The starting design is a 71-residue helical minibinder that sits against the strands and loops of its target, a glyoxalase/fosfomycin resistance/dioxygenase domain-containing protein from Staphylococcaceae. The structures and binding effects described here, however plausible, are computed and not measured.

Target sequence: MQLSPYIIVNDVKKAADFYNSIFGGEIIILNQQKDKILHAEVQINESTVIHLSSNYGKPFSNDNVNLILTFDNLEEEQRVYHALSDNGDPHMPLAKTFFNSMHGQVKDQFGINWLMNCFLK

Starting design: MLTMEEKIQLAGFAVLIEFVNNGLSAEEARKLFKNYLEELEKEAEDKEEFRKLAKKYFKKLKEWKKEYLSQ

The two are predicted to dock like this:
Amino acid sequence: MQLSPYIIVNDVKKAADFYNSIFGGEIIILNQQKDKILHAEVQINESTVIHLSSNYGKPFSNDNVNLILTFDNLEEEQRVYHALSDNGDPHMPLAKTFFNSMHGQVKDQFGINWLMNCFLK
Amino acid sequence: MLTMEEKIQLAGFAVLIEFVNNGLSAEEARKLFKNYLEELEKEAEDKEEFRKLAKKYFKKLKEWKKEYLSQ
Repeated sequence: MQLSPYIIVNDVKKAADFYNSIFGGEIIILNQQKDKILHAEVQINESTVIHLSSNYGKPFSNDNVNLILTFDNLEEEQRVYHALSDNGDPHMPLAKTFFNSMHGQVKDQFGINWLMNCFLK
Repeated sequence: MLTMEEKIQLAGFAVLIEFVNNGLSAEEARKLFKNYLEELEKEAEDKEEFRKLAKKYFKKLKEWKKEYLSQ
């Protein structure tokens, strides 16, 4: 079984480029009409894919969903946190917690809520 | 294949979310963590070792809440 977030955004190309620059991997275009990408995937690795779809000009919200990123590398967590914060809302800065982790929270420029955690030894 | 300490850390993560994001009071968060630790103790192979770890993390929670609330 595999689980992948399916995210609706107002600009699929912009979002795909944004997440690809942060997470790496490969962008696969699944639906395009003329000059507009309507559906794409960011295939980060074998088990991690972000699906992106156009809102077709309709209103949408991502406010009630949170995505968790768990890191085993602090430098990578810091890099990703700062990248996701670009034109976003880094409402809880990366900081050490009581359960021996570095934890931070950010709402990115596409309205996606990220919870980021790196457990320390 | 999570270690005992990793299970405590995951419980701490859940408590942080309830306290910070879902509006639990500092006292409610403390009680929630205590309840998680009590359930984990039932599964622990070495209960004395577990109690030492739990006491450590419970003290960290108390100190962290004071620091967080002072910001």

On the binder's first helix, Q9 hydrogen-bonds to the target backbone at F99, N100 and L120. Binder F13 rests against target I68, F99, H103 and N117, while binder L16 meets target M92, T97, F99 and H103. Farther along, binder V20 touches target M92, and binder N21 hydrogen-bonds to target Q105. The target's loop residue F98 is surrounded by binder V15, F33, K60, L61 and W64, drawn from all three helices.

Each variant is made from the working design, meaning the best design so far, and is compared with it.

## Variant 1: K60->A

If the working design acquires K60->A, which direction does binding move? Probably nowhere; the prediction stays flat. Binder K60, on the third helix, lies against target F98, and alanine keeps that contact. This suggests that the long, charged end of lysine adds little here. The working design keeps K60.

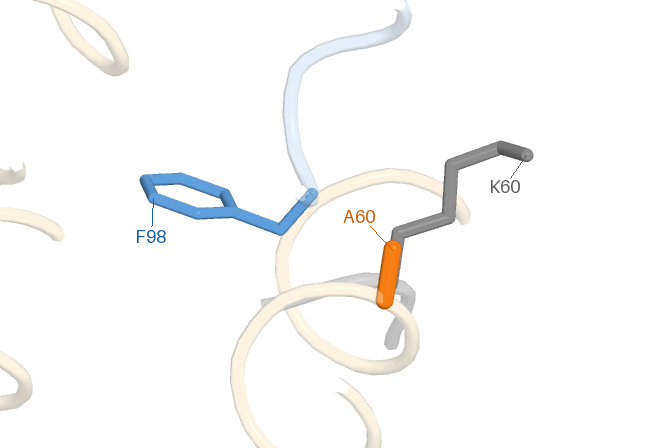
K60->A is shown beside target F98, with the old side chain gray, the new one orange and the target residue blue. Throughout, dashed lines are the polar contacts of just the one model drawn; the description keeps to bonds found in a majority of the models.

## Variant 2: L10->R

Would you expect L10->R to loosen the binder's hold? No, the predicted hold is about the same. Both side chains reach from the first helix to target F119, and the hydrocarbon stretch of arginine plausibly stands in for leucine against the ring. The replacement is not adopted.

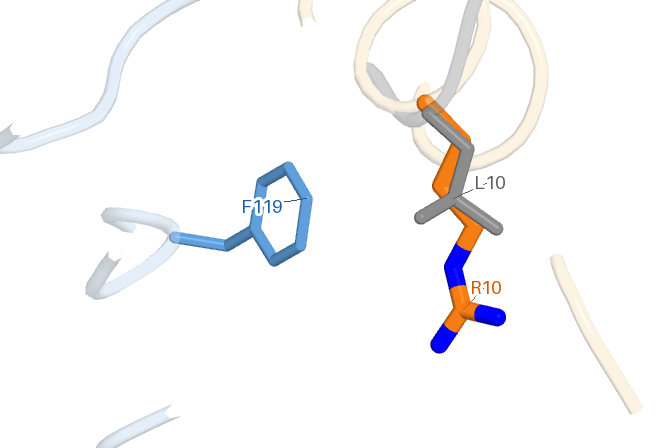
L10->R is shown beside target F119.

## Variant 3: F13->M and L16->G

What's the verdict on F13->M with L16->G? Unfavourable, with weaker predicted binding. Binder F13 and L16 both touch target F99 and H103, and the variant cannot be placed reliably on the target. Methionine lacks the flat ring, while glycine removes a side chain and tends to destabilise helices. Either could be responsible, and neither is kept.

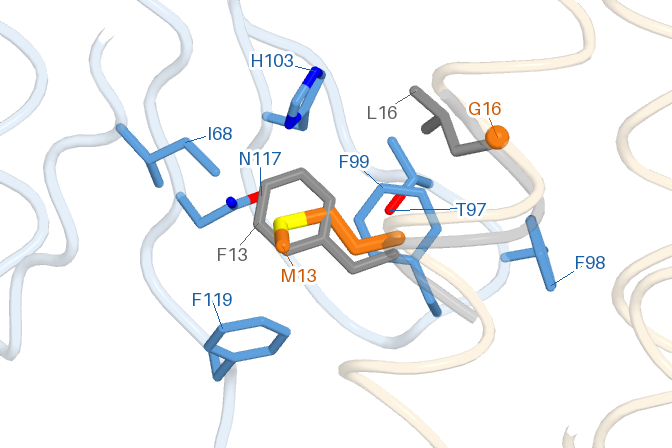
F13->M and L16->G are shown with target I68, T97, F98, F99, H103, N117 and F119.

## Variant 4: W64->L

Is the W64->L variant a stronger binder than the working design, or a weaker one? A weaker one, by prediction. Binder W64, on the third helix, covers target T97 and F98. With leucine the binding position is uncertain, perhaps because the smaller side chain cannot match tryptophan's broad surface. W64 stays.

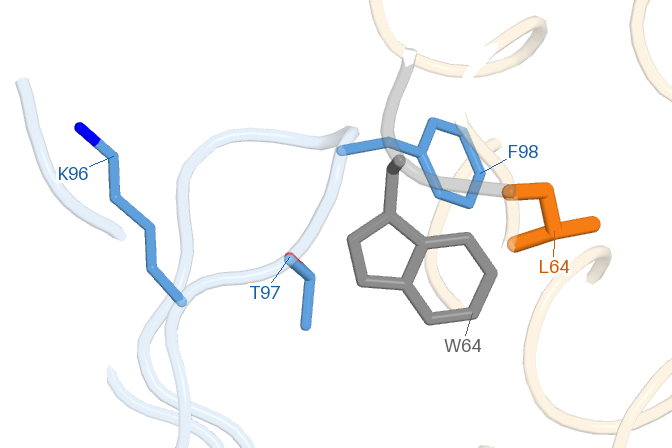
W64->L is shown with target K96, T97 and F98.

## Variant 5: E5->Y and L61->A

Does E5->Y with L61->A favour binding or disfavour it? The pair is predicted to favour it. Binder E5, on the first helix, has no steady contact, whereas tyrosine hydrogen-bonds to target N100 and the L120 backbone and leans on target K121. On the third helix, A61 keeps leucine's contact with target F98. Binder Y57 now reaches target F98 too, and binder W64 reaches target M92.

The tyrosine's new bonds are an appealing explanation, but alanine may also let its neighbours settle closer, and the effects are not separated. Both replacements enter the working design.

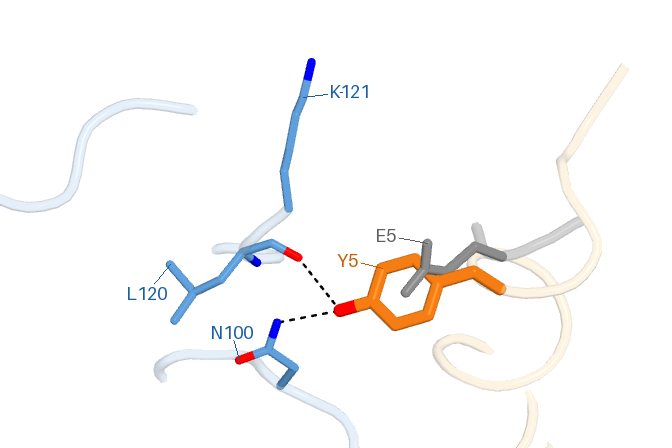
E5->Y is shown with target N100, L120 and K121.

## Variant 6: K60->A

How would K60->A change the interaction now that its neighbour is alanine? It likely wouldn't, as computed binding is about level. Binder K60 only grazes target F98, and alanine sits against it more fully. Binder L16 and I17 gain contacts with target F98 and L115 respectively, but binder W64 loses target M92. These shifts may cancel out, and the working design is unchanged.

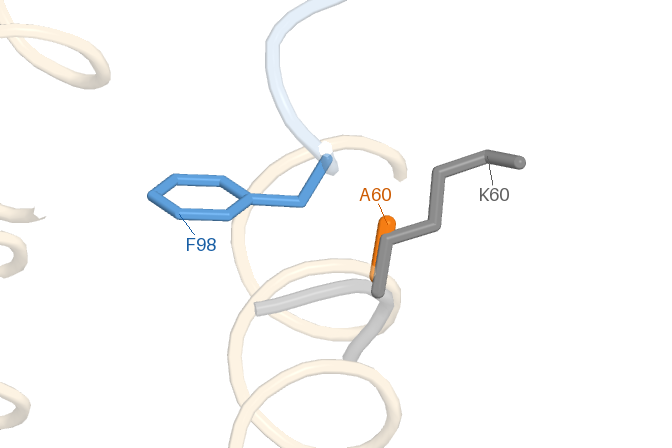
K60->A is shown next to target F98.

## Variant 7: A61->F and W64->F

Suppose the working design acquires A61->F and W64->F: which way does binding move? Downward, the prediction says. Both phenylalanines touch target F98, as binder L16 now does, but position 64 loses target M92 and T97. The shorter reach at 64 is a plausible cause, consistent with W64->L, although added bulk at 61 may contribute. Neither replacement is kept.

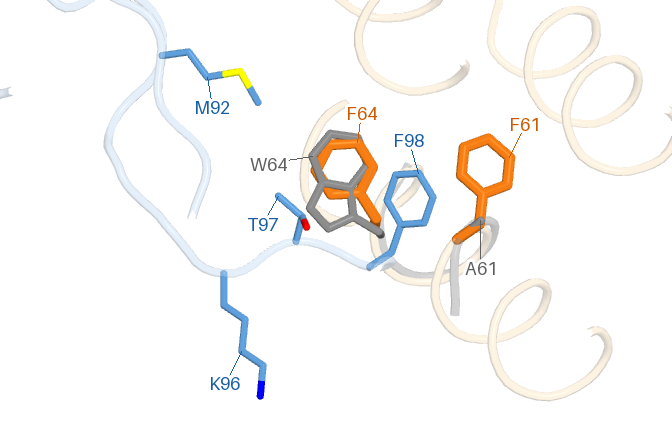
A61->F and W64->F are shown with target M92, K96, T97 and F98.

## Variant 8: L16->A

Would you expect L16->A to loosen the binder's hold? Yes, the predicted hold loosens greatly. Binder L16 fits among target M92, T97, F99 and H103, and with alanine no dependable arrangement emerges. Because alanine suits helices well, the likely cause is the loss of nonpolar bulk that fills this patch. L16 stays.

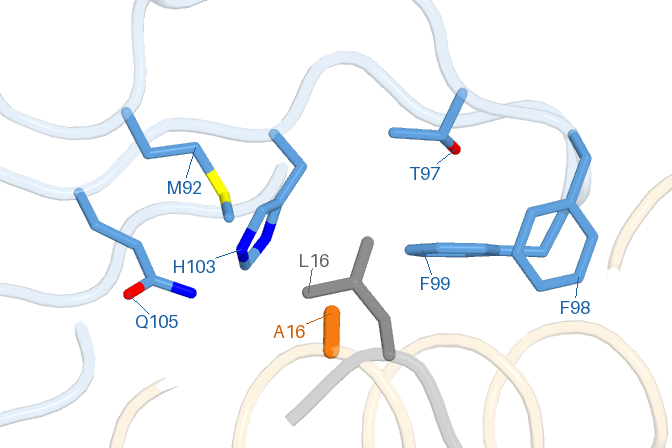
L16->A is shown with target M92, T97, F98, F99, H103 and Q105.

## Variant 9: L10->R and I17->L

What's the verdict on L10->R with I17->L? Favourable: predicted binding improves. Binder R10 keeps the contact with target F119. Also on the first helix, L17 brushes target H103, Q105 and L115 as isoleucine does, and now grazes target I68, while binder L16 loses target M92.

These contacts do not explain the gain. Since L10->R alone is neutral in the starting design, I17->L or the combination may be responsible. Both are carried forward.

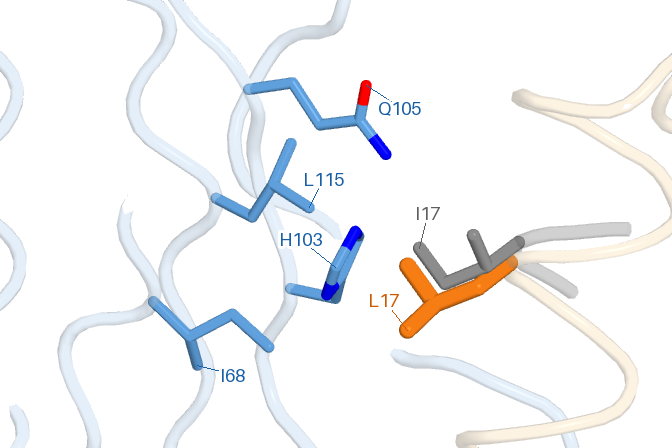
I17->L is shown with target I68, H103, Q105 and L115.

## Variant 10: Q9->I and F13->I

Do Q9->I and F13->I make a stronger binder or a weaker one? A far weaker one is predicted, with no trustworthy placement on the target. Isoleucine's side chain cannot reproduce binder Q9's hydrogen bonds to the target backbone. It also lacks the ring that binder F13 spreads across target I68, F99, H103, N117 and F119. Either loss could matter, and both replacements are dropped.

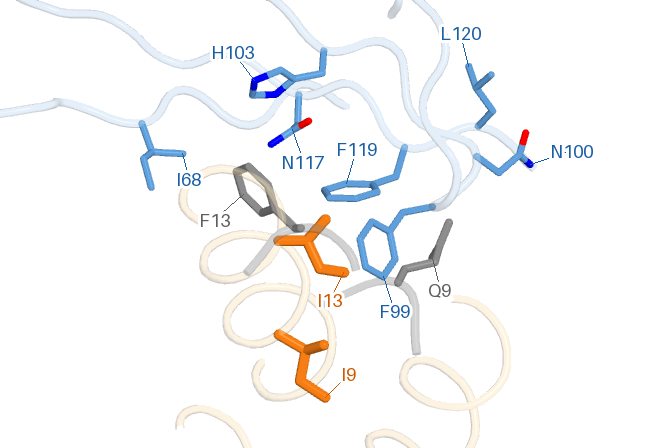
Q9->I and F13->I are shown with target I68, F99, N100, H103, N117, F119 and L120.

## Variant 11: Q9->F and F13->M

Does Q9->F with F13->M favour binding or disfavour it? It strongly disfavours computed binding, and the new contacts cannot be read with confidence. Phenylalanine at binder position 9 offers no amide to the target backbone, and flexible methionine at 13 may cover the target's strands poorly. Their shares of the loss are unknown, and neither is retained.

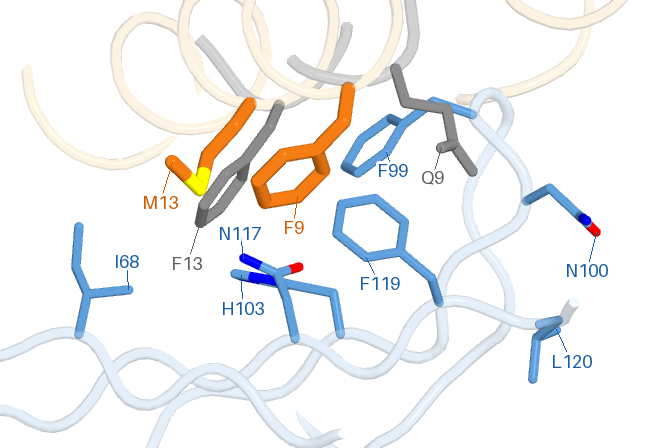
Q9->F and F13->M are shown with target I68, F99, N100, H103, N117, F119 and L120.

## Variant 12: Q9->I

How would Q9->I alone change the interaction? It is expected to weaken it severely. Even with binder F13 intact, the variant finds no convincing bound position. Glutamine can both donate and accept hydrogen bonds, which suits the target backbone at F99, N100 and L120. Isoleucine probably leaves those groups without a partner. Q9 stays.

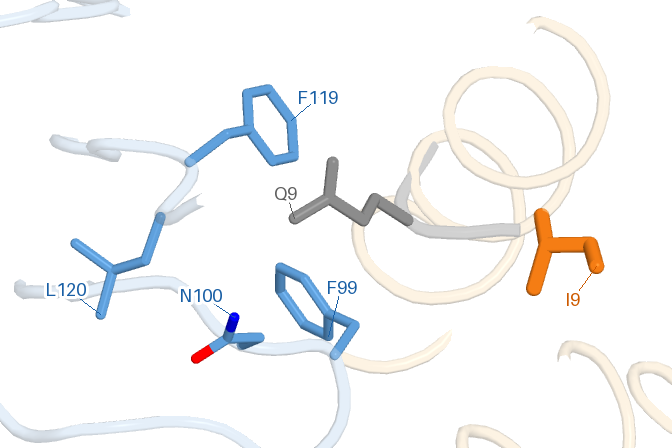
Q9->I is laid onto the working design's pose, with target F99, N100, F119 and L120.

## Variant 13: L17->P and F33->V

If the working design takes on L17->P and F33->V, where does binding go? Sharply downward in the prediction, with no reliable placement. Binder L17 touches the target only lightly, but proline could distort the helix carrying Q9, F13 and L16. On the second helix, valine may fall short of target F98, which binder F33 reaches. The causes are not separated, and both replacements are discarded.

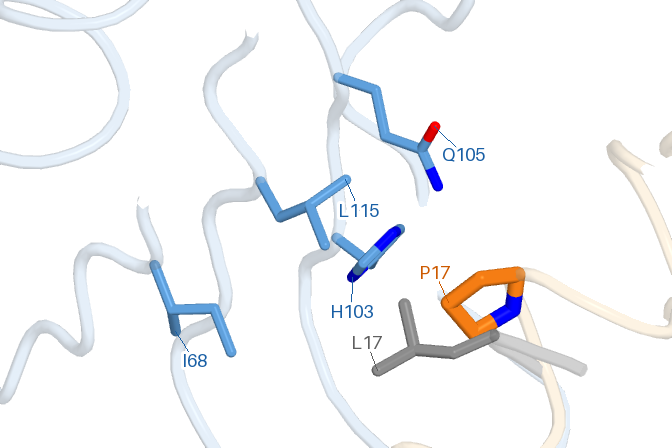
L17->P is shown with target I68, H103, Q105 and L115.

## Variant 14: Y36->K

Would you expect Y36->K to loosen the hold? No, it tightens the modelled hold. Neither tyrosine nor lysine at this second-helix position makes steady contact with the target, so contacts offer no explanation. An effect on the binder's own fold or surface charge is possible. K36 joins the working design.

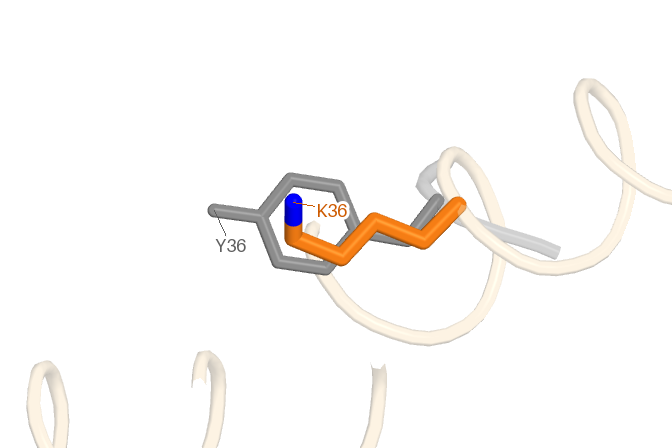
Y36->K is shown with no target residue close enough to be drawn.

## Variant 15: Y57->F and K60->A

What's the verdict on Y57->F with K60->A? Favourable, with stronger predicted binding. In the working design, Y57 on the third helix touches target F99, whereas phenylalanine meets both F98 and F99. Binder A60 keeps its position's contact with target F98, and binder V15 regains one.

Removing a hydroxyl and a charge may suit these nonpolar rings. The neutral results for K60->A alone point toward F57 or the pairing, though Y57->F is not tested by itself. Both are carried forward.

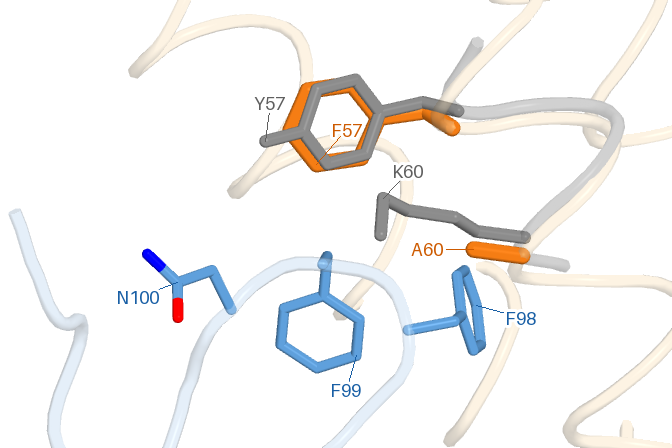
Y57->F and K60->A are shown with target F98, F99 and N100.

## Variant 16: Q9->M and L16->K

Which better describes the variant with Q9->M and L16->K, stronger or weaker? Much weaker, by prediction, and its position on the target is unresolved. Methionine resembles binder Q9 in length but lacks the hydrogen-bonding amide. Lysine brings a charge to where binder L16 nestles against target T97, F99 and H103. Both are plausible liabilities, and neither is adopted.

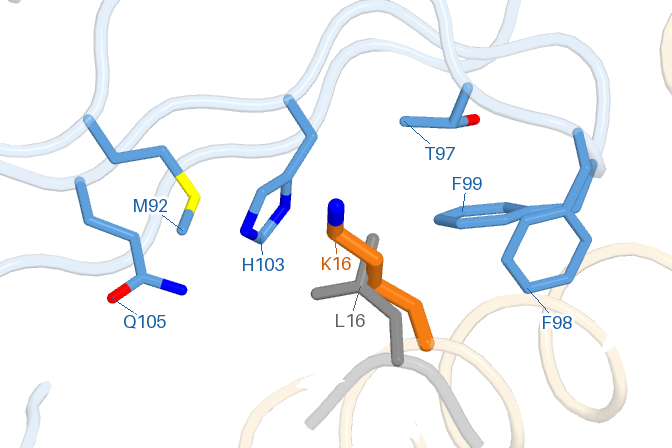
L16->K is shown with target M92, T97, F98, F99, H103 and Q105.

## Variant 17: L16->G and A61->S

Does L16->G with A61->S favour binding or disfavour it? It heavily disfavours predicted binding. Binder G16 gives up leucine's contacts with target T97, F99 and H103 and merely skims target F98. Binder F13 also loses target I68, and binder V15 loses target F98, although binder S61 still touches that ring. Given the L16->A result, glycine is the likelier cause, but serine may contribute. Neither is kept.

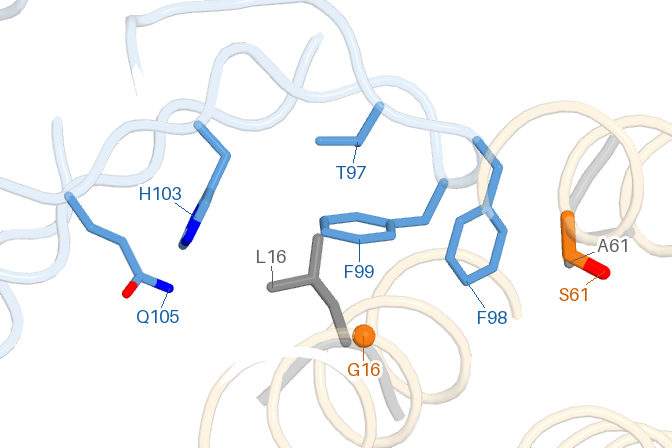
L16->G and A61->S are shown with target T97, F98, F99, H103 and Q105.

## The resulting design

The best design overall is variant 15, which carries E5->Y, L10->R, I17->L, Y36->K, Y57->F, K60->A and L61->A. It is predicted to bind far better than the starting design, and its interface is modelled with confidence.

Final sequence: MLTMYEKIQRAGFAVLLEFVNNGLSAEEARKLFKNKLEELEKEAEDKEEFRKLAKKFFKAAKEWKKEYLSQ

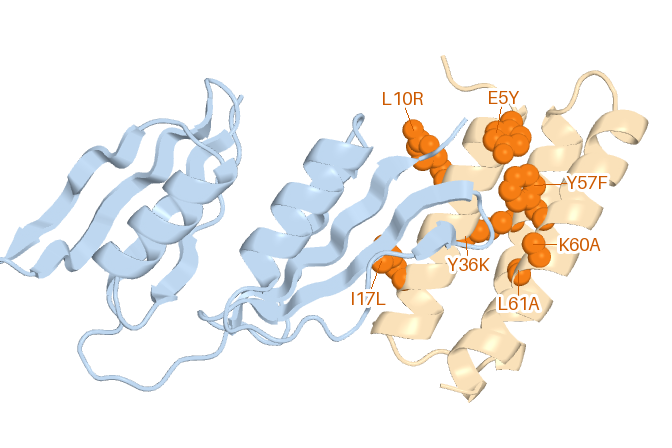
The whole final complex is shown with the target pale blue, the binder pale orange and the side chains that differ from the start as orange spheres.

## What this target wants

The predictions favour a first helix anchored by binder Q9, F13 and L16. Position 9 calls for glutamine's hydrogen bonds to the target's loop backbone, and position 16 for a nonpolar side chain with leucine's bulk. The ring of F13 makes broad contact, although its importance is inferred only from paired replacements. Binder Y5 and N21 add hydrogen bonds to target N100 and Q105 respectively.

Around target F98 and F99, the predictions favour a nonpolar enclosure: aromatic binder residues F33, F57 and W64, alongside the smaller V15, A60 and A61. Tryptophan at 64 also reaches target M92 and T97. Binder position 10 accepts leucine or arginine, and lysine is preferred over tyrosine at 36 for reasons the contacts leave open.

The predictions argue against nonpolar replacements for binder Q9 and against shrinking L16 or W64. On the less direct evidence of paired replacements, they also discourage removing the rings at 13 or 33, placing a charge at 16, or putting proline into the first helix.